# Nanobody design against a bacterial toxin

The target is a bacterial toxin, or possibly one domain of it.

Target sequence: MFEWNEEKNKLLKKERGIGFEDIVMAIDDGGILDVLDHPDQSRYPGQKIYVVSALGYVYMVPYVRSEQAIFLKTIIPSRKAKKQYLGDSNV

Starting nanobody sequence: EVQLVESGGGLVQPGGSLRLSCAASGRTFSTNRSAWYRQAPGKGRELVAGIFRSGETVYADSVKGRFTISRDNAKNTLYLQMNSLRPEDTAVYYCAAGVKYSAYGGEFYLEGAKYWGQGTLVTVSS

In silico complex, binder last:
């Protein structure tokens, strides 16, 4: 089950044209390109990031897992990830 | 022209272990999302374990803690270590590369793959 902060979702939709519902739809459609450890493990130990292809672009979606839910924290567009995963892959 | 060849299947008693291998041509496993899936007679295809390009792994709930997926990029080989085997693990096991994953309810599912192996039979019976 995916959960998120709805005030954050509203802001993301307004400012970036994408919300967590779009990410969930992409994940359901086979859009997970990778799962990475959070780069700042000292501040966010054990946290992970979905690399998601959605709406023609690539997004880094940090999340926290509990026993009952996956909480999506934000949606970060990444030109580097788009280049790495879509410009590099025929798979 | 990628060929995936599984080996290591066989008959094993409950509680036993097997290690499956999947050999591939080229650099299939170092650059691809890869997975093991299984199909028991009369049942649908089930994702068992997957590995992403990053090395991150995912497992079906039914095998977590018992099975371990790994790869050896130098040998271009994908492995599945299966411990504490149960009769319900009986199936033909397939490796796949170029895998397309989806997730629902926090579980990962195999949506498809570019390359499929021919399968190796694992039978768990006393």
């Amino acid at each position: 089950m995916f959960e998120w902060n709805e005030e954050k979702n509203k802001l993301l939709k307004k400012e970036r044209g994408i919300g967590f519902e779009d990410i969930v739809m992409a994940i359901d459609d086979g859009g997970i390109l990778d799962v990475l450890d959070h780069p700042d493990q000292s501040r966010y130990p054990g946290q992970k990031i979905y690399v998601v292809s959605a709406l023609g672009y690539v997004y880094m979606v940090p999340y926290v897992r509990s026993e009952q839910a996956i909480f999506l924290k934000t949606i970060i567009p990444s030109r580097k990830a788009k280049k790495q995963y879509l410009g590099d892959s025929n798979v | 022209e990628v060929q995936l060849v599984e080996s290591g299947g066989g008959l094993v008693q409950p509680g036993g272990s097997l290690r499956l291998s999947c050999a591939a041509s080229g650099r299939t496993f170092s650059t691809n999302r890869s997975a093991w899936y299984r199909q028991a007679p009369g049942k649908g295809r089930e994702l068992v374990a997957g590995i992403f390009r990053s090395g991150e792994t995912v497992y079906a709930d039914s095998v977590k803690g018992r099975f371990t997926i790994s790869r050896d990029n130098a040998k271009n080989t994908l492995y599945l270590q299966m411990n504490s085997l149960r009769p319900e693990d009986t199936a033909v096991y397939y490796c796949a590369a170029g895998v397309k994953y989806s997730a629902y309810g926090g579980e990962f599912y195999l949506e498809g793959a570019k390359y499929w192996g021919q399968g190796t039979l694992v039978t768990v019976s006393s």

Every structure here, and every gain, loss or tie, is computed rather than measured.

## CDR3 and CDR2

Round 1 makes three replacements in the binder's CDR3: G105Y, Y109V and K114R (numbered sequentially along the chain). Gly105 grazes target Met1, Tyr109 has no lasting contact, and Lys114 hydrogen-bonds to the backbone of target Asn90. The variant ranks far higher than the start and becomes the best design so far.

The binder shifts on the target, yet the new side chains do little directly: Tyr105 brushes target Arg65, while Val109 and Arg114 have no steady partner. Elsewhere, binder Tyr101 now rests on target Ile32, and binder Ala103 gains packing with target Phe2 and a backbone hydrogen bond to Arg65. Binder Phe52 leaves target Ile32 and Leu33, and binder Lys64 is no longer near the like charge of target Arg65. The gain probably comes from this reseating, though no single replacement can be credited.

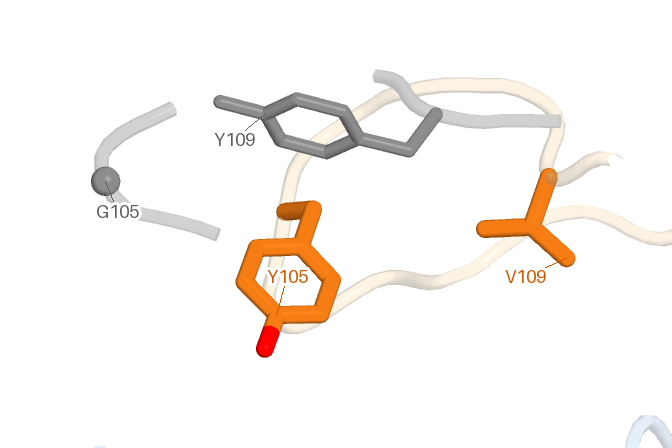
G105Y and Y109V, with the old binder laid onto the new pose; close-ups show old side chains in gray, new ones in orange and target residues in blue, though none is near enough to appear here. Dashes in these pictures mark polar contacts in a single prediction; the text counts only contacts that most of the models share.

Round 2 tries F52W and S54M in CDR2 with Y104F in CDR3. Phe52 lies against target Asp34 and Val35, and Tyr104 against target Met1. Ser54 hydrogen-bonds to target Asp34 through both backbone and side chain, and to the backbone of Val35. The combination is expected to reduce affinity sharply. No reliable binding pose emerges. Larger side chains may crowd the target strand, and methionine lacks serine's hydroxyl, but the effects cannot be separated.

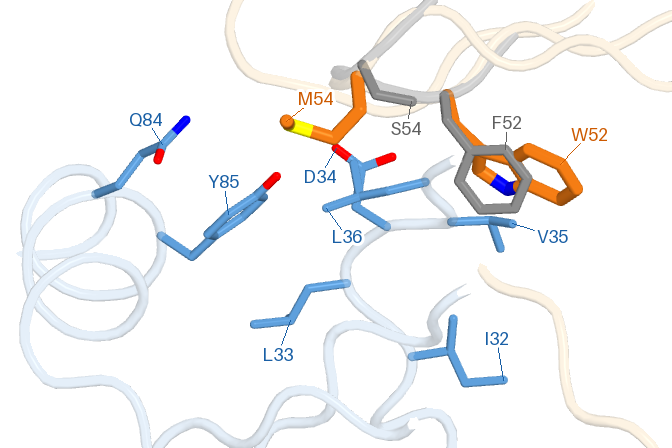
F52W and S54M laid onto the earlier pose, beside target Ile32 to Leu36, Gln84 and Tyr85.

Round 3 combines S54G, E56V and Y105T. Ser54 bonds to the target strand, and Tyr105 skims target Arg65. Glu56, in CDR2, touches target Val35 and forms a salt bridge with Lys48, but also sits near the negative Asp37. The ranking is about unchanged, and the replacements are not kept.

Gly54 retains the backbone bond to target Asp34, Val56 lies on target Val35 and Leu36, and Thr105 still only skims target Arg65. Binder Tyr104 gains contact with target Phe2 and Asp28, hydrogen-bonding to the latter, while binder Arg33 loses its bond to target Leu33 and binder Ala103 leaves target Phe2. Gains and losses plausibly cancel.

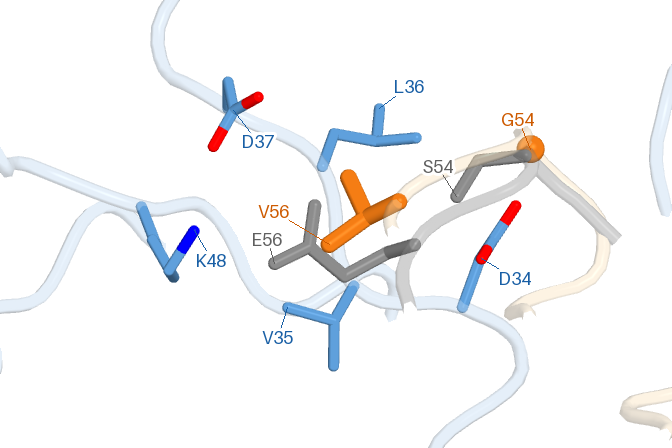
E56V and S54G with target Asp34, Val35, Leu36, Asp37 and Lys48.

## CDR1 and the target backbone at Ile32 and Leu33

Round 4 pairs T31V with R33Y in CDR1. Thr31 makes no consistent contact, whereas Arg33 hydrogen-bonds to the backbone of target Ile32 and Leu33. This design ranks far lower than the best design so far and cannot be placed on the target with confidence. Losing arginine's flexible hydrogen-bond donor is a likely cause, although T31V may contribute.

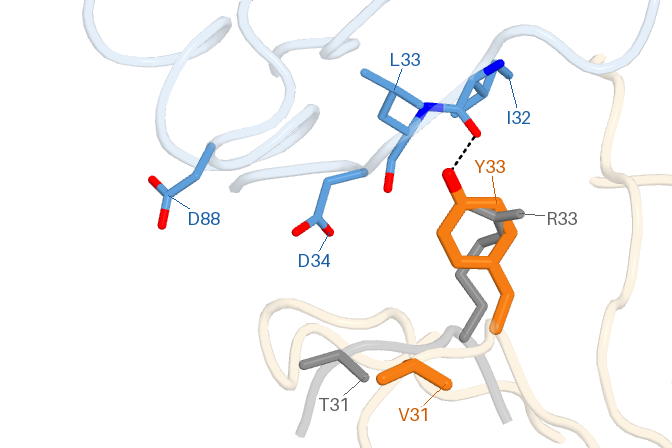
R33Y and T31V near target Ile32, Leu33, Asp34 and Asp88.

Round 5 changes that same backbone-bonding arginine alone, with R33I. Affinity is expected to fall, so Arg33 stays. Ile33 only just reaches target Ile32 and Leu33, and binder Glu56 loses its packing with target Val35. A short hydrocarbon side chain cannot donate a hydrogen bond, which suggests that polar reach matters here despite the hydrophobic neighbors.

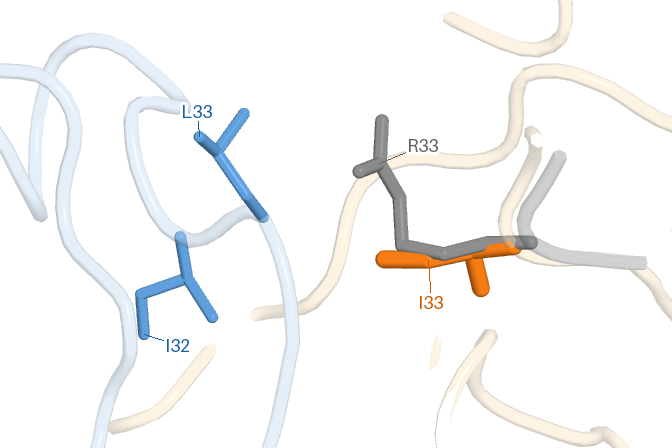
R33I beside target Ile32 and Leu33.

## CDR3 around target Phe2, Asp28 and Ile32

Round 6 introduces Y104R in CDR3, where the tyrosine leans on target Met1. It ranks higher and is carried forward. Arg104 lies along target Phe2 and Asp28 and forms a salt bridge with that aspartate. Arginine seems to suit this mixed patch because its long chain offers packing while its positive tip meets the carboxylate.

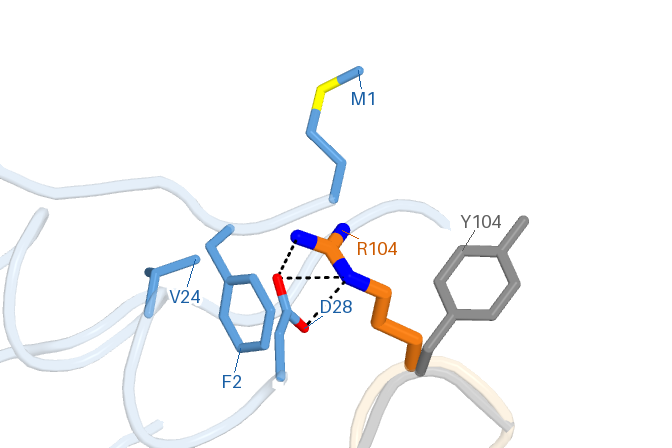
Y104R with target Met1, Phe2, Val24 and Asp28.

In round 7, Y101W enlarges the CDR3 ring that rests on target Ile32. A large reduction in affinity is expected. The variant has no dependable pose, so its contacts are unknown; the indole may be too big for the space that tyrosine occupies.

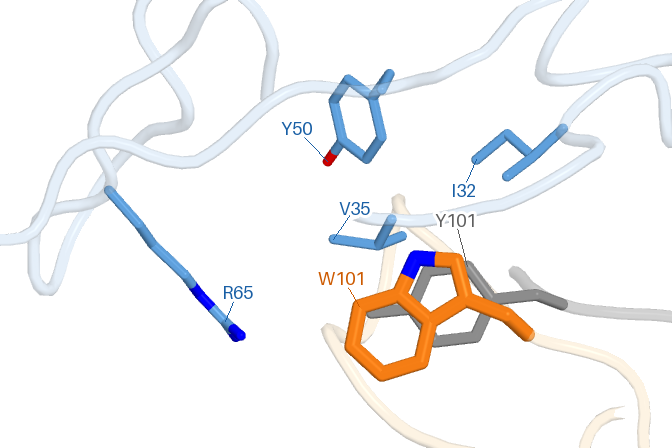
Y101W among target Ile32, Val35, Tyr50 and Arg65.

Round 8 makes N32Q in CDR1 and Y101F in CDR3. Asn32 touches target Val91, and Tyr101 touches target Ile32. The pair ranks far lower. Gln32 keeps only a faint contact with target Val91, while Phe101 still sits on target Ile32. These small differences do not explain so large a drop. The tyrosine hydroxyl or the length of the asparagine could matter, but neither is tested alone.

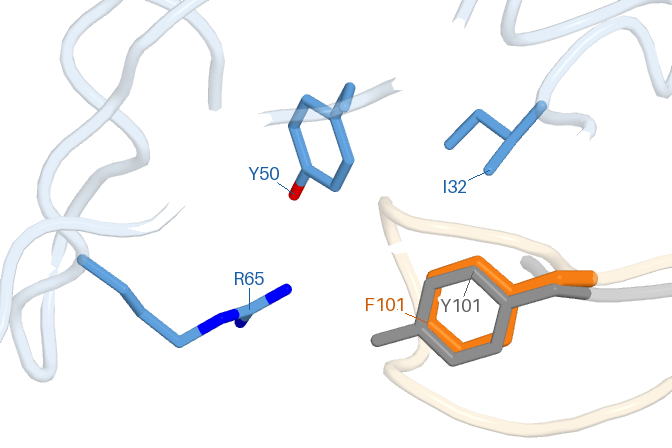
Y101F with target Ile32, Tyr50 and Arg65.

Round 9 brings together R33N and A103L. In the best design so far, Arg33 bonds to the backbone of target Leu33, and Ala103 nestles against target Phe2 and Tyr50 with a backbone hydrogen bond to Arg65. The replacements are expected to reduce affinity greatly.

Asn33 preserves the bond to target Leu33. Leu103 contacts target Phe2, Ile27 and Ile32 but gives up Tyr50 and Arg65, and binder Arg104 comes off target Phe2. This hints that leucine displaces the loop, though the shorter side chain at binder position 33 may share the blame.

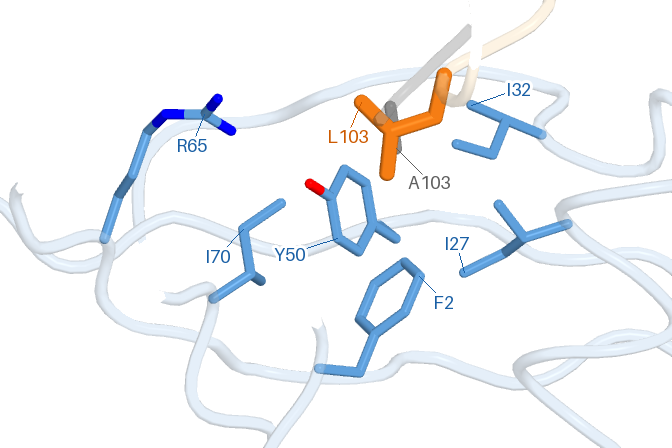
A103L among target Phe2, Ile27, Ile32, Tyr50, Arg65 and Ile70.

Round 10 tests S34T in CDR1 with K100E and R104S in CDR3. Of the old residues, only Arg104 steadily engages the target, at Phe2 and Asp28. The result ranks far lower, with no convincing pose. Removing two positive charges and adding a negative one is probably unfavorable near the target's acidic Asp28 and Asp29.

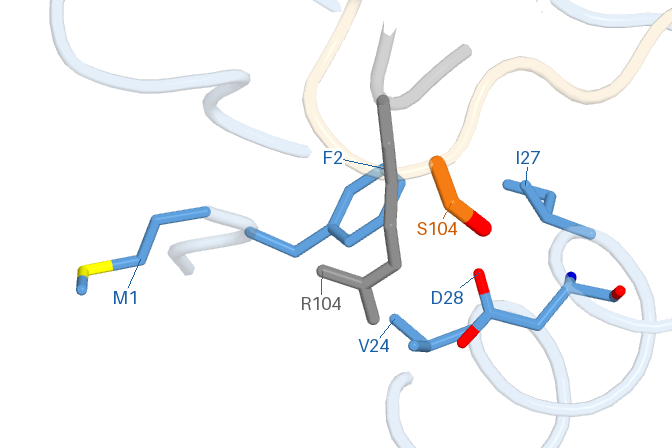
R104S laid onto the earlier pose, near target Met1, Phe2, Val24, Ile27 and Asp28.

## The CDR2 serine and the length of CDR3

Round 11 consists of S54R, Y105W and R114Y. Ser54 bonds to target Asp34 and Val35. In the best design so far, Tyr105 has no stable contact and Arg114 bonds to the backbone of target Asn90. Expected affinity is much reduced, and the binder's placement becomes uncertain. Although arginine could complement target Asp34 in charge, it may not fit where serine does. The two CDR3 replacements could also be responsible.

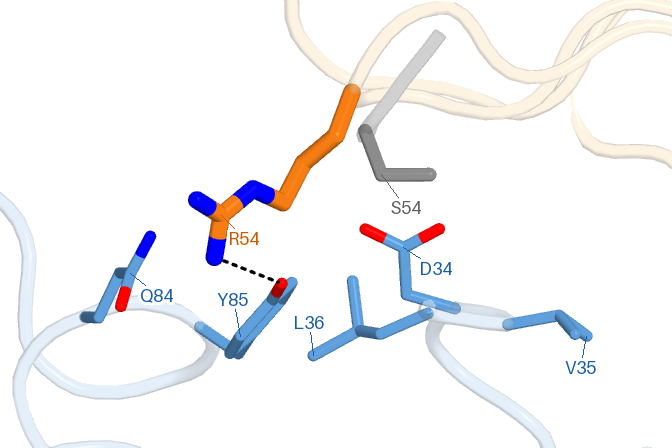
S54R beside target Asp34, Val35, Leu36, Gln84 and Tyr85.

Round 12 uses Y115F to remove a hydroxyl at the end of CDR3, where the tyrosine meets target Val91. The two designs rank about level, and Tyr115 is retained. Phe115 has no persistent target contact, so this touch on the target's tail appears to be worth little.

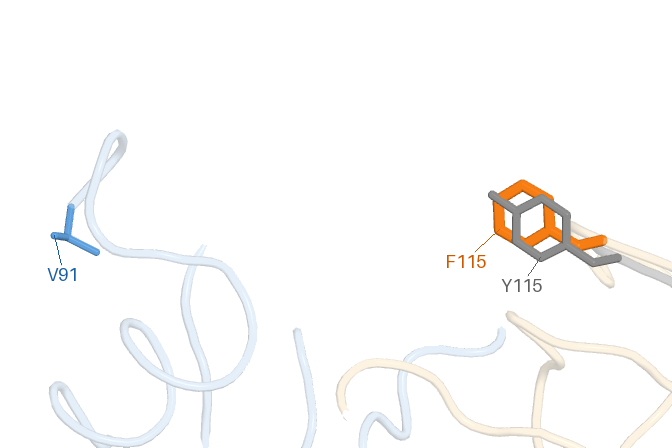
Y115F next to target Val91.

Round 13 places A103W and G106Y in CDR3. Ala103 sits against target Phe2 and Tyr50 and bonds to Arg65, which binder Gly106 touches lightly. The variant ranks far lower and finds no well-defined pose. As with leucine, bulk at position 103 may not fit, and replacing the glycine may also restrict the loop's shape.

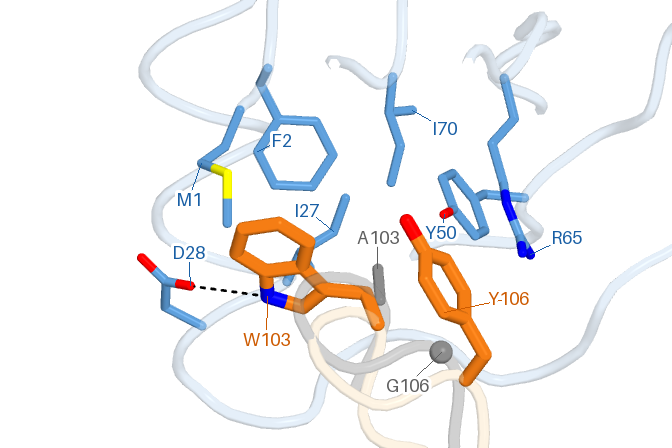
A103W and G106Y with target residues including Phe2, Ile27, Tyr50 and Arg65.

Round 14 applies S54H and R104F, to the serine bonded to target Asp34 and Val35 and the arginine paired with target Asp28. Together they are expected to reduce affinity steeply. There is no trustworthy pose to inspect, but phenylalanine cannot form the salt bridge, and a histidine ring is unlikely to reproduce serine's close bonding geometry.

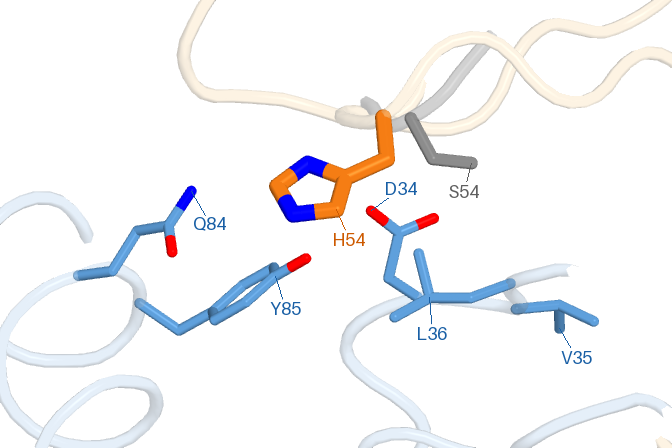
S54H near target Asp34, Val35, Leu36, Gln84 and Tyr85.

Round 15 joins S54G, R104L and Y115W. Ser54 bonds to the target strand, Arg104 meets target Phe2 and Asp28, and Tyr115 meets target Val91. This set ranks far lower, and its position on the target is unresolved. Since S54G is tolerated in round 3, suspicion falls on the lost salt bridge or the larger Trp115. However, the glycine there comes with other replacements that may compensate for it.

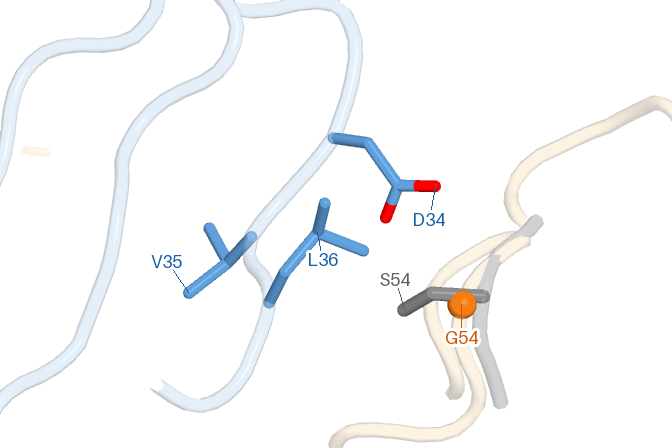
S54G with target Asp34, Val35 and Leu36.

## The target's C-terminal region and its Asp28 to Asp34 stretch

Round 16 makes S34N in CDR1 and R53P in CDR2. Binder Ser34 has no regular target partner. Arg53 bonds to the backbone of target Gln84, lies against Tyr85 and forms a salt bridge with Asp88. The pair is expected to enhance affinity, and both replacements join the best design so far.

Pro53 fits against target Asp34 and Tyr85, while Asn34 still has no steady contact. Binder Arg33 adds packing with target Leu33, and binder Glu56 loses its packing with target Val35. Proline may stiffen CDR2 in a useful shape that outweighs the lost polar contacts, or Asn34 may help indirectly.

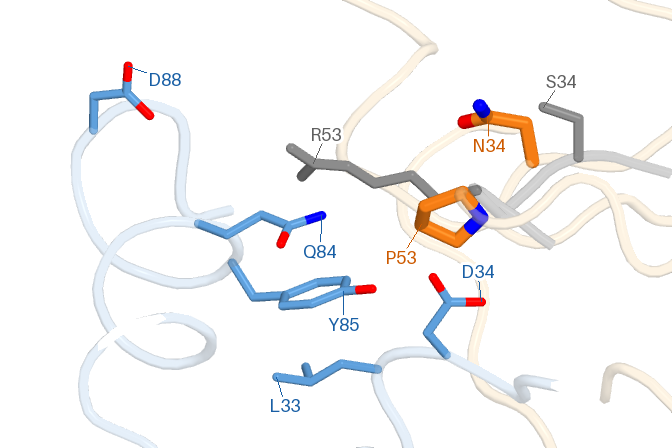
R53P and S34N with target Leu33, Asp34, Gln84, Tyr85 and Asp88.

Round 17 tries R104S by itself, replacing the arginine that lies on target Phe2 and pairs with Asp28. It ranks lower and is dropped. Ser104 scarcely reaches either residue. With no other replacement involved, this supports the idea that arginine's length and charge are useful here.

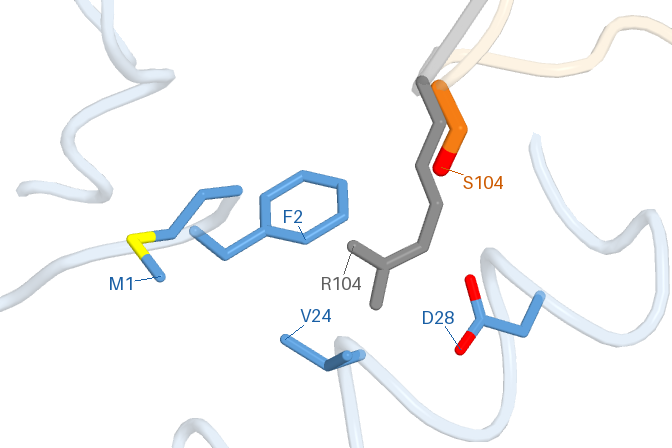
R104S with target Met1, Phe2, Val24 and Asp28.

In round 18, R27G removes a CDR1 side chain that rests on target Val91. Expected affinity stays about the same, and Arg27 remains. Gly27 makes only glancing contact with target Val91, while binder Glu56 regains its packing with target Val35. As in round 12, packing against the target's tail seems to count for little.

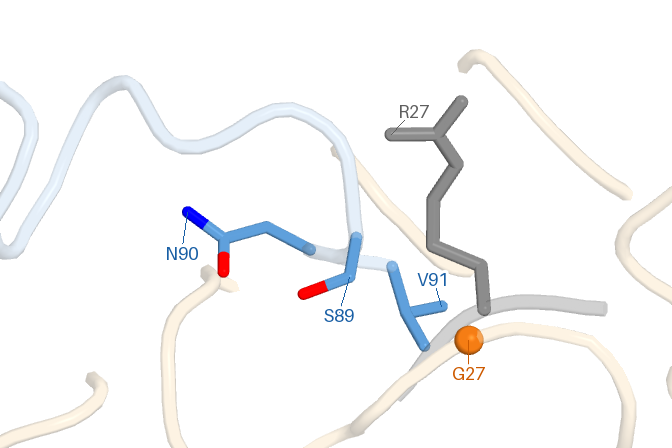
R27G near target Ser89, Asn90 and Val91.

Round 19 repeats R33I, now that the arginine both packs against target Leu33 and bonds to its backbone. The variant ranks lower than the best design so far. Ile33 again merely brushes target Ile32 and Leu33, consistent with a need for arginine's reach and hydrogen bonding in both backgrounds.

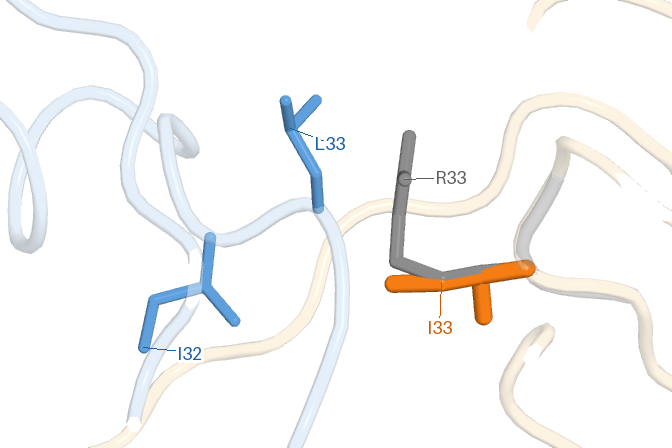
R33I with target Ile32 and Leu33.

## The whole interface

The best design overall comes from round 16. It carries S34N, R53P, Y104R, G105Y, Y109V and K114R, ranks far higher than the start, and has a confidently predicted interface.

Final nanobody sequence: EVQLVESGGGLVQPGGSLRLSCAASGRTFSTNRNAWYRQAPGKGRELVAGIFPSGETVYADSVKGRFTISRDNAKNTLYLQMNSLRPEDTAVYYCAAGVKYSARYGEFVLEGARYWGQGTLVTVSS

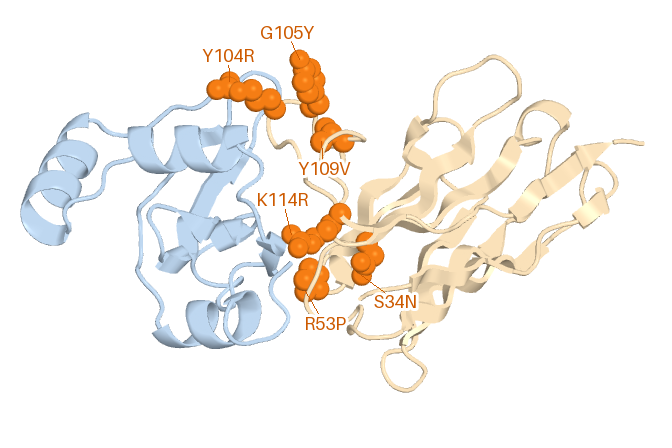
The final complex, with the target in pale blue, the binder in pale orange and side chains that differ from the start as orange spheres.

Along the target strand from Leu33 to Val35, the predictions favor hydrogen bonds backed by close packing. The binder supplies a long donor in Arg33, an aromatic ring in Phe52 and a small polar side chain in Ser54. Pro53, tested only together with Asn34, is favored beside target Asp34 and Tyr85. In CDR3, the predictions favor Tyr101 on target Ile32, a small Ala103 against target Phe2 and Tyr50, and a long, positive Arg104 reaching target Asp28. Binder Tyr105, Val109 and Arg114 are favored as a group, apparently through their effect on the pose.

Single replacements argue against shortening binder Arg33 or Arg104 to an uncharged residue, and against tryptophan at position 101. Bulky residues at binder positions 54 and 103 also look best avoided, although that evidence comes only from combinations. Binder positions 27 and 115, by the target's tail, appear to allow more freedom.